# Minibinder against chloroplastic ribosomal protein L19

The most distinctive residue of this site was an arginine on an exposed strand of the target, flanked by greasy side chains. It offered a binder two things at once: a positive charge to pair with an acid, and a long flat side chain for a nonpolar group to lie on. The target was the chloroplastic 50S ribosomal protein L19 of *Pinguiococcus pyrenoidosus*, and the binder was an 89-residue minibinder.

Target sequence: MTTLANEMKKELRQRQGIELPDYRVGDKVRVSFLQAKSEEKPDDYVGVIIANPKKGVDESILVRGVVKGDCFEVRVPLWSPLLKAVEILEPRCIHKGKKAGRRVRRSKLYYLRNREPSTYM

Starting binder sequence: GDDDYENAPYRLEAVRSADGDFSERAVRRLRRRIARARSDDEVDDVAFDFARRRRDDDPITFNRTDKRGNRRMWIFSEGQYIYIRFRKQ

Modelled complex:
């Protein structure tokens, strides 16, 4: 992705007024995202960020949670014009009880794919 | 070759779209790239890049892993979808 293309995506995001919080892998988030440019009302996706792949304007987050009672992962392109909001609901959500507040040490939490989201959300 | 697929950590099983078939060349390239992947990161990137390049609006994508490690991806935009299934072996 060229530097000019990166600048254009940043300008489009800023014109839409989208501000990303200081999210980290392991946070519980709500992502509001349109299915298409023709839609007016975004869908909300709630889950735990398990990865933050790619950099620059290709950057995305992988959010693992429950959608309509089923376990799904959504990959959210962070520079998409369809993205409307990212809200941190609970920082470091995967650390509960005695571990609450501890730093999340892994950059990828793919091991959570073997567990139901209810056990760590 | 075909022997690379048998020993690869990941194998493409199916790719479809609502709008028709992908070219034979595109499918072979996807299959090869999935077979070259050596981690969940890499295979997820391969599938994501394939799907997003067929769209101009940079949509959210859905993944689901079954008990056998199959992965599926959907892209939803105004009645369009791309379905990619691969397995971890």
């Amino acid at each position: 992705m060229t530097t000019l293309a990166n600048e254009m995506k940043k300008e489009l995001r800023q014109r839409q007024g989208i501000e990303l919080p200081d999210y980290r892998v392991g946070d519980k988030v709500r992502v509001s995202f349109l299915q298409a440019k023709s839609e007016e009302k975004p869908d909300d996706y709630v889950g735990v960020i398990i990865a933050n792949p790619k950099k620059g304007v290709d950057e995305s987050i992988l959010v693992r949670g429950v959608v309509k009672g089923d376990c799904f992962e959504v990959r959210v392109p962070l520079w998409s014009p369809l993205l409307k909001a990212v809200e941190i609901l609970e920082p470091r959500c995967i650390h509960k009880g005695k571990k609450a507040g501890r730093r999340v040490r892994r950059s990828k939490l793919y091991y959570l794919r073997n567990r139901e989201p209810s056990t760590y959300m | 070759g075909d022997d690379d697929y048998e020993n690869a950590p990941y194998r493409l099983e199916a790719v479809r779209s609502a709008d028709g078939d992908f070219s034979e060349r595109a499918v072979r390239r996807l299959r090869r790239r999935i077979a070259r992947a050596r981690s969940d990161d890499e295979v997820d990137d391969v599938a994501f890049d394939f799907a997003r390049r067929r769209r101009d609006d940079d949509p959210i994508t859905f993944n689901r892993t079954d008990k056998r490690g199959n992965r599926r991806m959907w892209i939803f935009s105004e009645g369009q979808y791309i379905y990619i299934r691969f397995r971890k072996q």

The arginine is target Arg75. In the starting model, binder Asp45 formed a salt bridge with it, binder Phe48 lay over it, and binder Thr61 paired with it backbone to backbone. Around it, binder helix 3 carried a row of aspartates facing target Lys54, Lys108, Tyr110 and Arg113. Binder strand 2 placed Ile60 and Phe62 over target Phe33, Tyr45, Phe72 and Val74.

Nothing here was measured: the complexes were computed models, and each effect on binding was a prediction read from them. "The reference" means the best design so far, to which each set of substitutions was applied.

## Strand 2, helix 3 and the loop at position 78

The predicted verdict on Thr61→Met + Glu78→Asp was reduced binding, so the reference stayed. Binder Met61 kept the backbone pairing with target Arg75 and added side-chain contact. In the loop, Asp78 exchanged Glu78's hydrogen bond to target Ser38 for one to the backbone of Lys37. Elsewhere, binder Asp40 lost target Tyr110, and binder Asp58 came close to target Asp58, where like charges may have cost something.

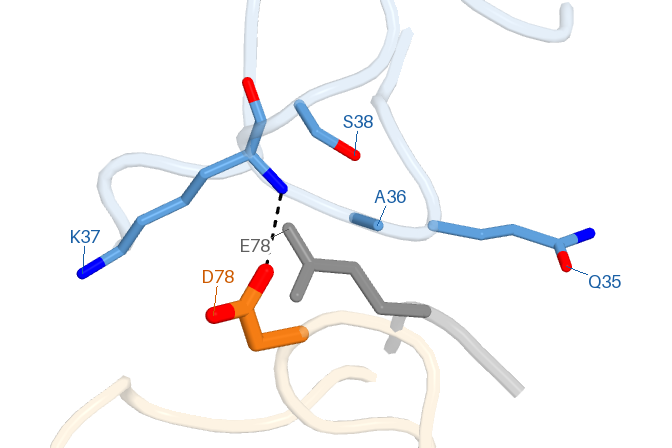
Binder Glu78→Asp near target Gln35, Ala36, Lys37 and Ser38, with the old side chain in gray, the new one in orange and the target's residues in blue. Only one of the repeated predictions is pictured each time, with dashes for its possible hydrogen bonds; some don't hold up in repeat predictions, and the text doesn't count them.

Scoring Phe48→Arg + Arg64→Pro suggested much poorer binding, and the reference was kept. Phe48, on helix 3, had covered target Arg75; Arg64, on strand 2, had rested on target Phe72. The variant's model was too uncertain for its contacts to be read. A likely reason is that Arg48 brought positive charge toward a positive residue, while proline is a poor fit within a strand.

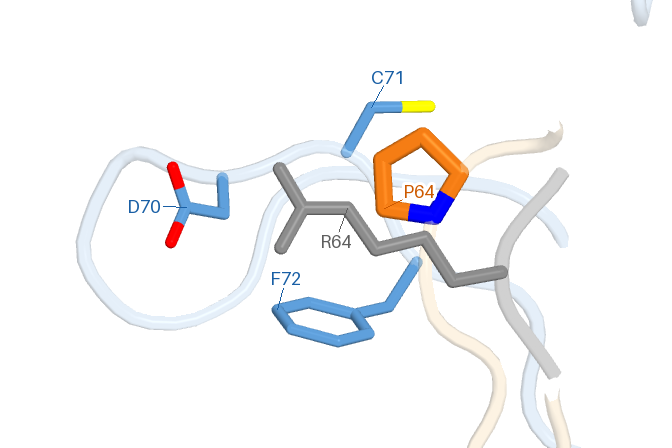
Binder Arg64→Pro beside target Asp70, Cys71 and Phe72.

Checked in silico, Phe48→Leu + Phe62→Met looked like a wash, and the reference was not replaced. Leu48 lost the steady contact with target Arg75, whereas Met62 still covered target Tyr45, Phe72 and Val74. The pose moved: binder Ile60 gained target Ser80 and Leu82, while binder Asp41 lost its salt bridge with target Lys108. These gains and losses may have offset one another.

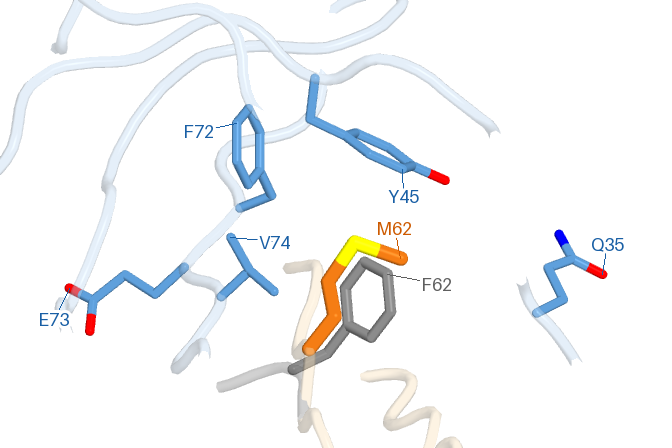
Binder Phe62→Met with target Gln35, Tyr45, Phe72, Glu73 and Val74.

## The end of helix 3 and the loop that follows

The Arg52→Ser + Asp57→Thr variant was predicted to be a weaker binder than the reference, which stayed in place. Arg52, on helix 3, had paired with target Asp58, though it also sat near the positive Lys9 and Lys54. Asp57, in the next loop, had touched target Leu82. Neither replacement held a steady contact. Uncharged serine could not replace the salt bridge, a probable part of the loss.

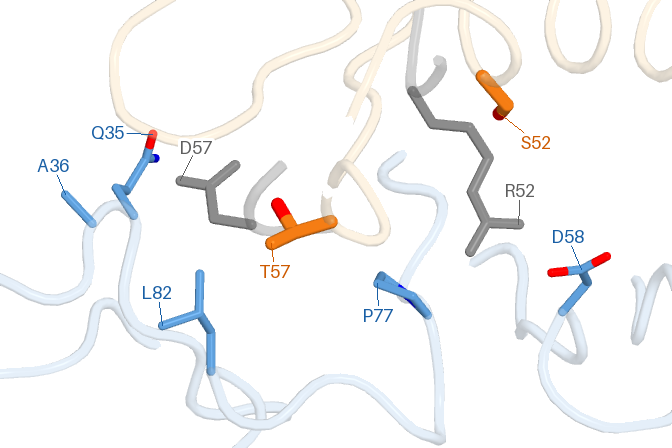
Binder Arg52→Ser and Asp57→Thr near target Gln35, Ala36, Asp58, Pro77 and Leu82.

Introduced into the reference, Phe48→Met + Arg52→Glu + Arg64→Lys produced a predicted loss in binding and was not carried forward. Met48 still lay on target Arg75, and Lys64 kept target Phe72 while gaining a salt bridge with target Asp70. Glu52, however, lost the pairing with target Asp58; an acid facing an acid is a plausible liability. Binder Asp44 also lost its salt bridge with target Arg113.

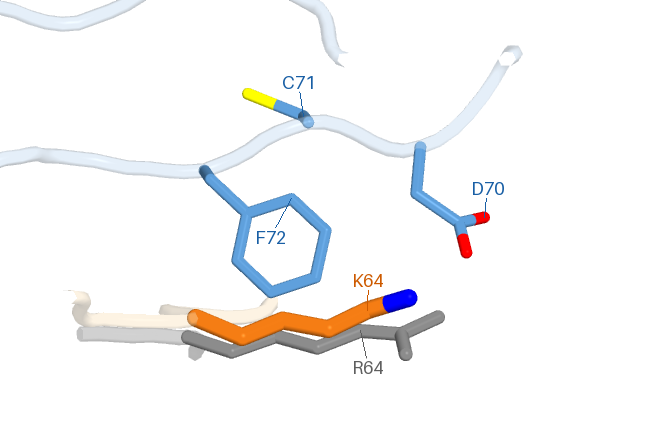
Binder Arg64→Lys beside target Asp70, Cys71 and Phe72.

## The nonpolar face of strand 2

The predicted verdict on Ile60→Lys + Ser77→Thr was greatly reduced binding, leaving the reference unchanged. Ile60 had been buried against target Phe33, Tyr45, Val74 and Val76; Ser77, on strand 3, had only brushed target Gln35 and Ala36. No reliable placement emerged for the variant. Putting a charged lysine among nonpolar side chains is the likelier problem, though the two changes were not separated.

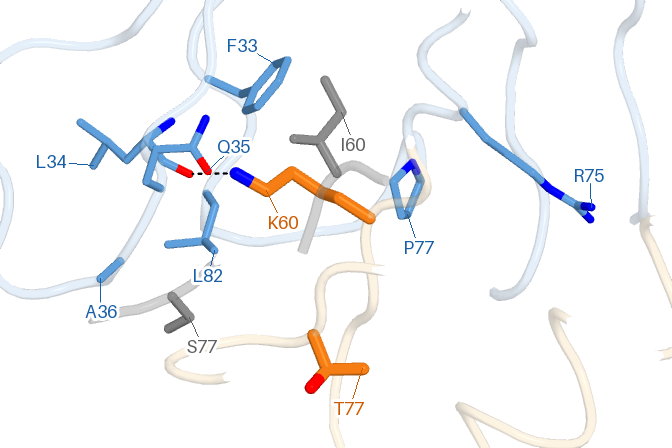
Binder Ile60→Lys and Ser77→Thr near target Phe33, Leu34, Gln35, Ala36, Arg75, Pro77 and Leu82.

Scoring Asp45→Tyr + Asp58→Gly + Pro59→Tyr suggested far poorer binding to the target, and the reference remained. Asp45 had paired with target Arg75, the loop residue Asp58 had engaged target Pro77 and Ser80, and neighboring Pro59 had made slight contact with target Phe33, Pro77 and Leu82. The new contacts could not be trusted. Tyrosine's lack of negative charge at position 45 may have contributed.

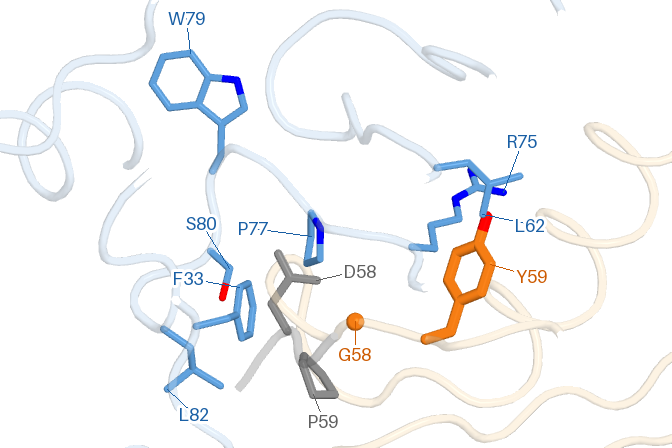
Binder Asp58→Gly and Pro59→Tyr near target Phe33, Leu62, Arg75, Pro77, Trp79, Ser80 and Leu82.

Checked in silico, Ile60→His + Phe62→Asn looked like a severe binder downgrade, and the reference held. Both residues had supplied the nonpolar surface of strand 2, with Phe62 covering target Tyr45, Phe72 and Val74. The interface of this variant was not modelled with confidence. Two polar side chains in a greasy patch probably gave up much of its favorable burial.

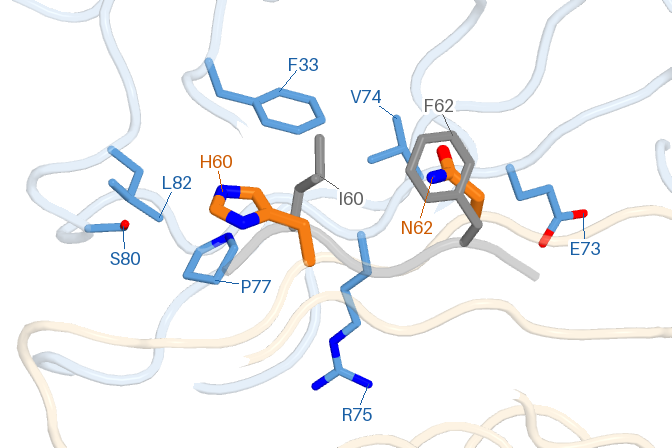
Binder Ile60→His and Phe62→Asn with target Phe33, Glu73, Val74, Arg75, Pro77, Ser80 and Leu82.

## Around target Arg75 and Asp58

The Phe48→Trp + Glu78→Asp variant was predicted to be a stronger binder than the reference and became the new reference. Trp48 still covered target Arg75 and now also reached Lys54, Ser60 and Pro77. Asp78, by contrast, only skimmed target Ala36 and Ser38, without Glu78's hydrogen bond. The larger aromatic surface may explain the gain, but the pair was not split.

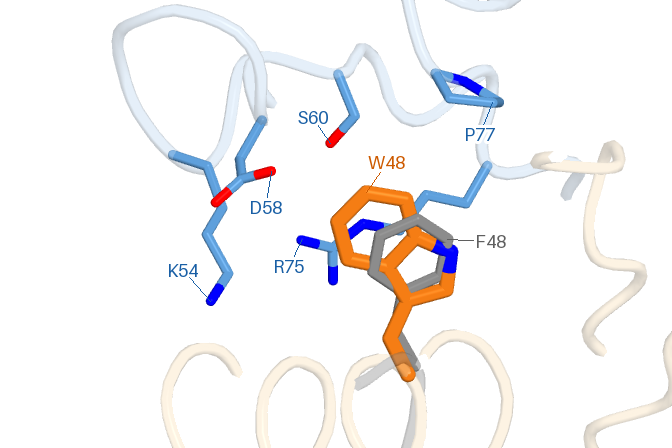
Binder Phe48→Trp among target Lys54, Asp58, Ser60, Arg75 and Pro77.

Introduced into this reference, Pro59→Arg + Thr61→Met + Thr65→Ile produced a predicted gain in binding, and all three were carried forward. Arg59 formed a salt bridge with target Asp58. Met61 kept the backbone pairing with target Arg75 and added side-chain contact, while Ile65, on strand 2, stayed against target Arg113 as threonine had. Binder Asp58 lost its hydrogen bond to target Ser80. New charge pairing and nonpolar contact may have outweighed that, with no way to apportion credit.

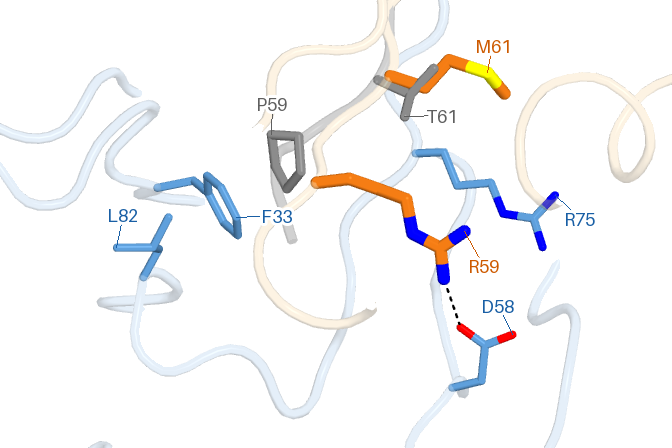
Binder Pro59→Arg and Thr61→Met near target Phe33, Asp58, Arg75 and Leu82.

## The aspartate row and the loop at positions 56 to 59

The predicted verdict on Asp44→Met + Asp58→His + Arg59→Ile was sharply reduced binding, so the reference stood. Met44 lost the salt bridge with target Arg113 and merely grazed Glu73. His58 moved from target Leu82 to Ser80 and Pro81, and Ile59 gave up the pairing with target Asp58. The pose shifted, too. Losing two charge pairs at once probably hurt.

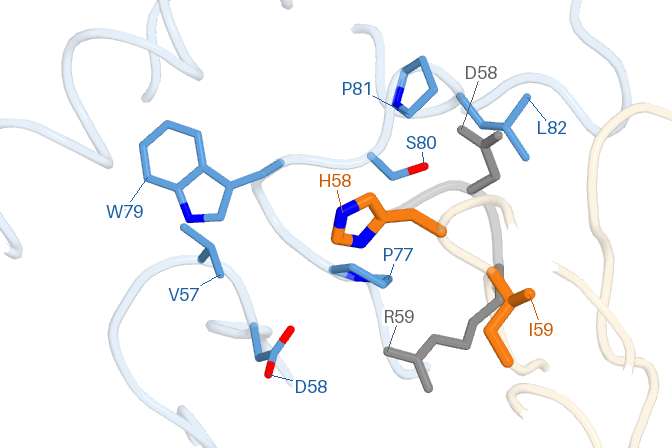
Binder Asp58→His and Arg59→Ile near target Val57, Asp58, Pro77, Trp79, Ser80, Pro81 and Leu82.

Scoring Asp40→Tyr + Asp56→Tyr + Asp58→Asn suggested much poorer binding, and the reference was retained. Tyr40 lay on target Arg113 but lost Asp40's salt bridge there and its contact with Tyr110. Residue 56 had no steady contact before or after, while Asn58 gained a backbone hydrogen bond to target Ser80. As the pose moved, binder Asp45 and Asp49 both lost their salt bridges with target Lys54, a plausible source of the drop.

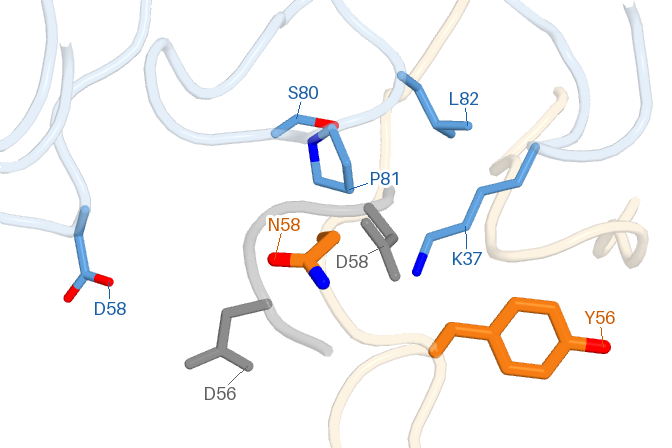
Binder Asp56→Tyr and Asp58→Asn near target Lys37, Asp58, Ser80, Pro81 and Leu82.

Checked in silico, Asp44→Glu + Asp58→Val looked like a large binder downgrade and was not adopted. Glu44 kept the salt bridge with target Arg113, but its longer side chain also came near target Glu73, an acid beside an acid. Val58 traded target Leu82 for a faint touch on Pro77. That repulsion may have contributed, but the contacts do not clearly account for so large a fall.

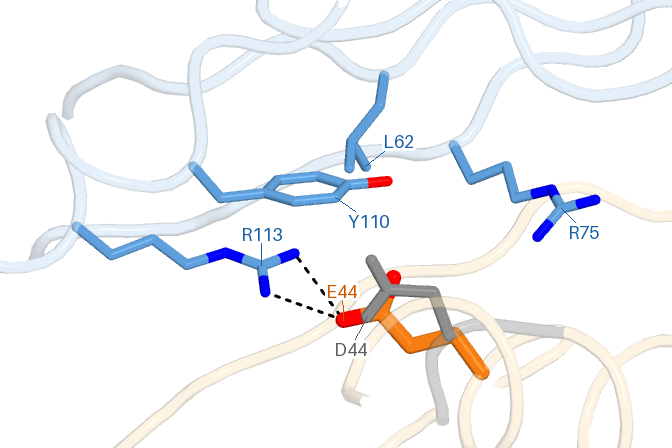
Binder Asp44→Glu with target Leu62, Arg75, Tyr110 and Arg113.

## Strand 2 and its leading loop

The Arg52→Tyr + Arg59→Trp + Ile60→Trp variant was predicted to be a far weaker binder than the reference, which was kept. Tyr52 and Trp59 both gave up salt bridges with target Asp58, retaining only slight contacts. Trp60 stayed on target Phe33 and gained a hydrogen bond to the backbone of Gln35, but left Val74. Removing both positive partners of target Asp58 is a reasonable explanation.

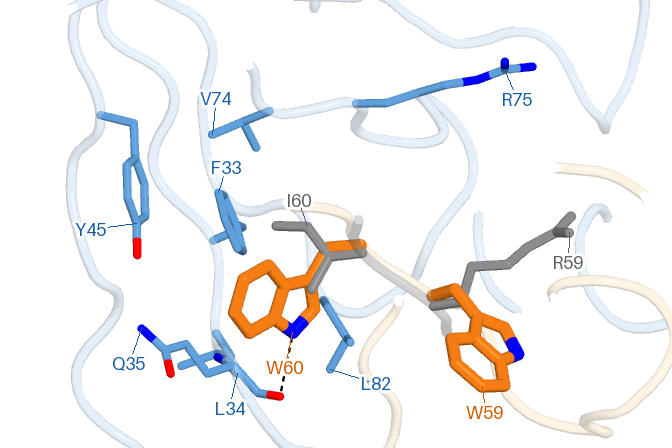
Binder Arg59→Trp and Ile60→Trp near target Phe33, Leu34, Gln35, Tyr45, Val74, Arg75 and Leu82.

Introduced into the reference, Asp56→Thr + Phe62→Trp produced a predicted loss in binding, leaving the reference as it was. Thr56 made only a marginal contact with target Asp58. Trp62 touched more than phenylalanine had, adding target Phe33 and Phe72 to Tyr45 and Val74. Yet binder Ile60 lost Val74, and Asp45 lost its salt bridge with Lys54. The bulkier ring may have crowded its neighbors.

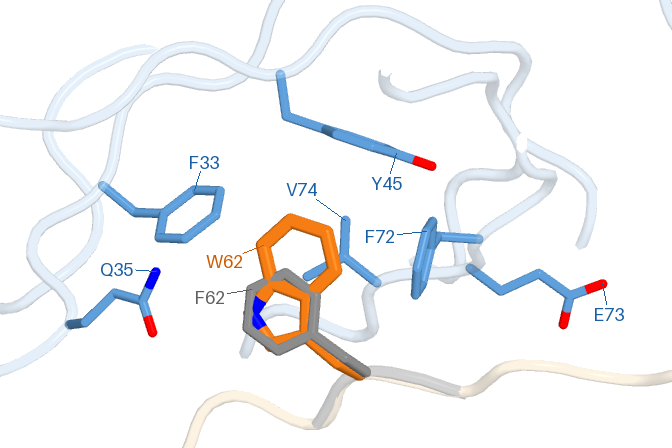
Binder Phe62→Trp with target Phe33, Gln35, Tyr45, Phe72, Glu73 and Val74.

The predicted verdict on Arg59→Val + Asn63→Thr was improved binding, and the variant became the reference. Val59 lost the salt bridge with target Asp58 and lightly touched Arg75 and Pro77. Thr63 preserved the backbone pairing with target Glu73. Binder Asp58 recovered contact with target Pro77 and a hydrogen bond to Ser80, while binder Asp49 no longer sat close to target Asp58. Less acid-to-acid repulsion may have helped, though the two substitutions were not tested apart.

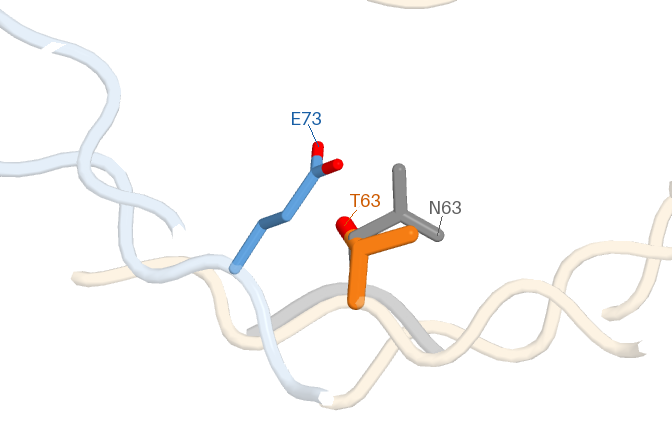
Binder Asn63→Thr beside target Glu73.

Scoring Met61→Phe + Phe62→Leu suggested far poorer binding to the target, and the reference was unchanged. Phe61 kept both its backbone pairing and its side-chain contact with target Arg75. Leu62 exchanged target Phe33 and Val74 for Phe72. Binder Asp45 also lost its salt bridge with Arg75. Leucine's smaller, non-aromatic surface may have covered the patch less well.

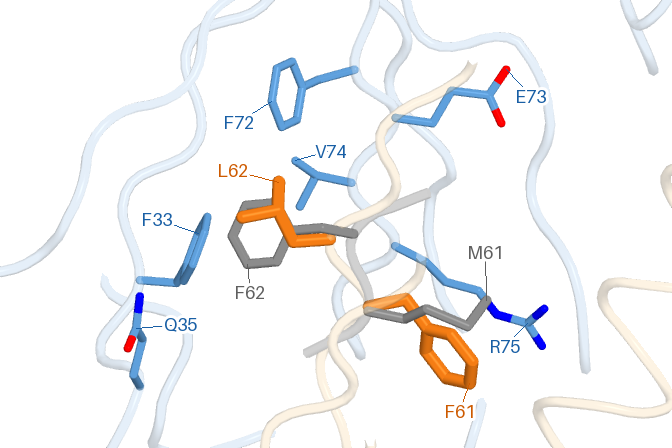
Binder Met61→Phe and Phe62→Leu near target Phe33, Gln35, Phe72, Glu73, Val74 and Arg75.

## The overall best design

The best design was the variant that introduced Val59 and Thr63. It was predicted to bind far better than the starting design, from which it differed by Trp48, Val59, Met61, Thr63, Ile65 and Asp78.

Best binder sequence: GDDDYENAPYRLEAVRSADGDFSERAVRRLRRRIARARSDDEVDDVAWDFARRRRDDDVIMFTRIDKRGNRRMWIFSDGQYIYIRFRKQ

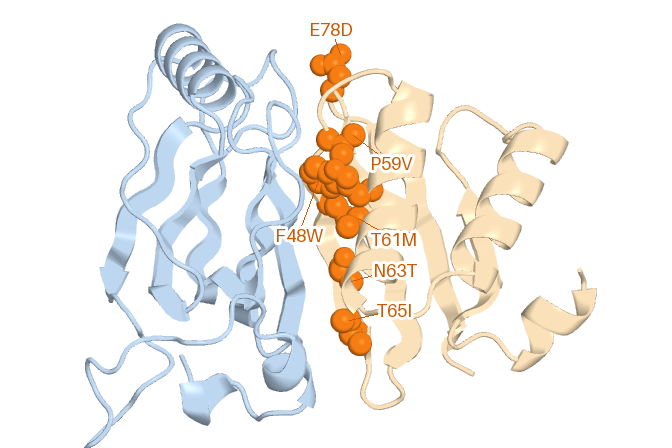
The whole final complex, with the target in pale blue, the binder in pale orange and the side chains that differ from the start as orange spheres.

## What this target wants from a binder

The predictions favored a broad aromatic at binder position 48, over target Arg75 and Pro77. Tryptophan appeared in an improved pair; leucine came with no net change, and methionine and arginine appeared in weaker combinations.

On strand 2, they favored a nonpolar residue of moderate size at position 60: lysine, histidine and tryptophan all appeared in much weaker variants. Phenylalanine suited position 62, with methionine tolerated in one pair, while asparagine, leucine and tryptophan accompanied losses. Methionine at 61 depended on context, accompanying a loss once and a gain later. Position 63 accepted threonine, its backbone pairing intact.

On helix 3, the best model used aspartates at 40, 41, 44, 45 and 49 to meet target Arg113, Lys108, Tyr110, Arg75 and Lys54. Changes at 40, 44 and 45 always came with large predicted losses, but never alone. Arginine at 52 matched target Asp58, and serine, glutamate and tyrosine there all accompanied losses.

In the loop, aspartate at 58 was the safest choice, though every alternative was tested alongside other changes. Position 59 was harder to read: arginine and valine both joined improved variants, but tyrosine, isoleucine and tryptophan joined much weaker ones.

Overall, the predictions favored keeping acids opposite the target's basic residues and nonpolar side chains over its greasy strand. They advised against polar groups in that patch, acids facing target Asp58 or Glu73, and proline within the pairing strand.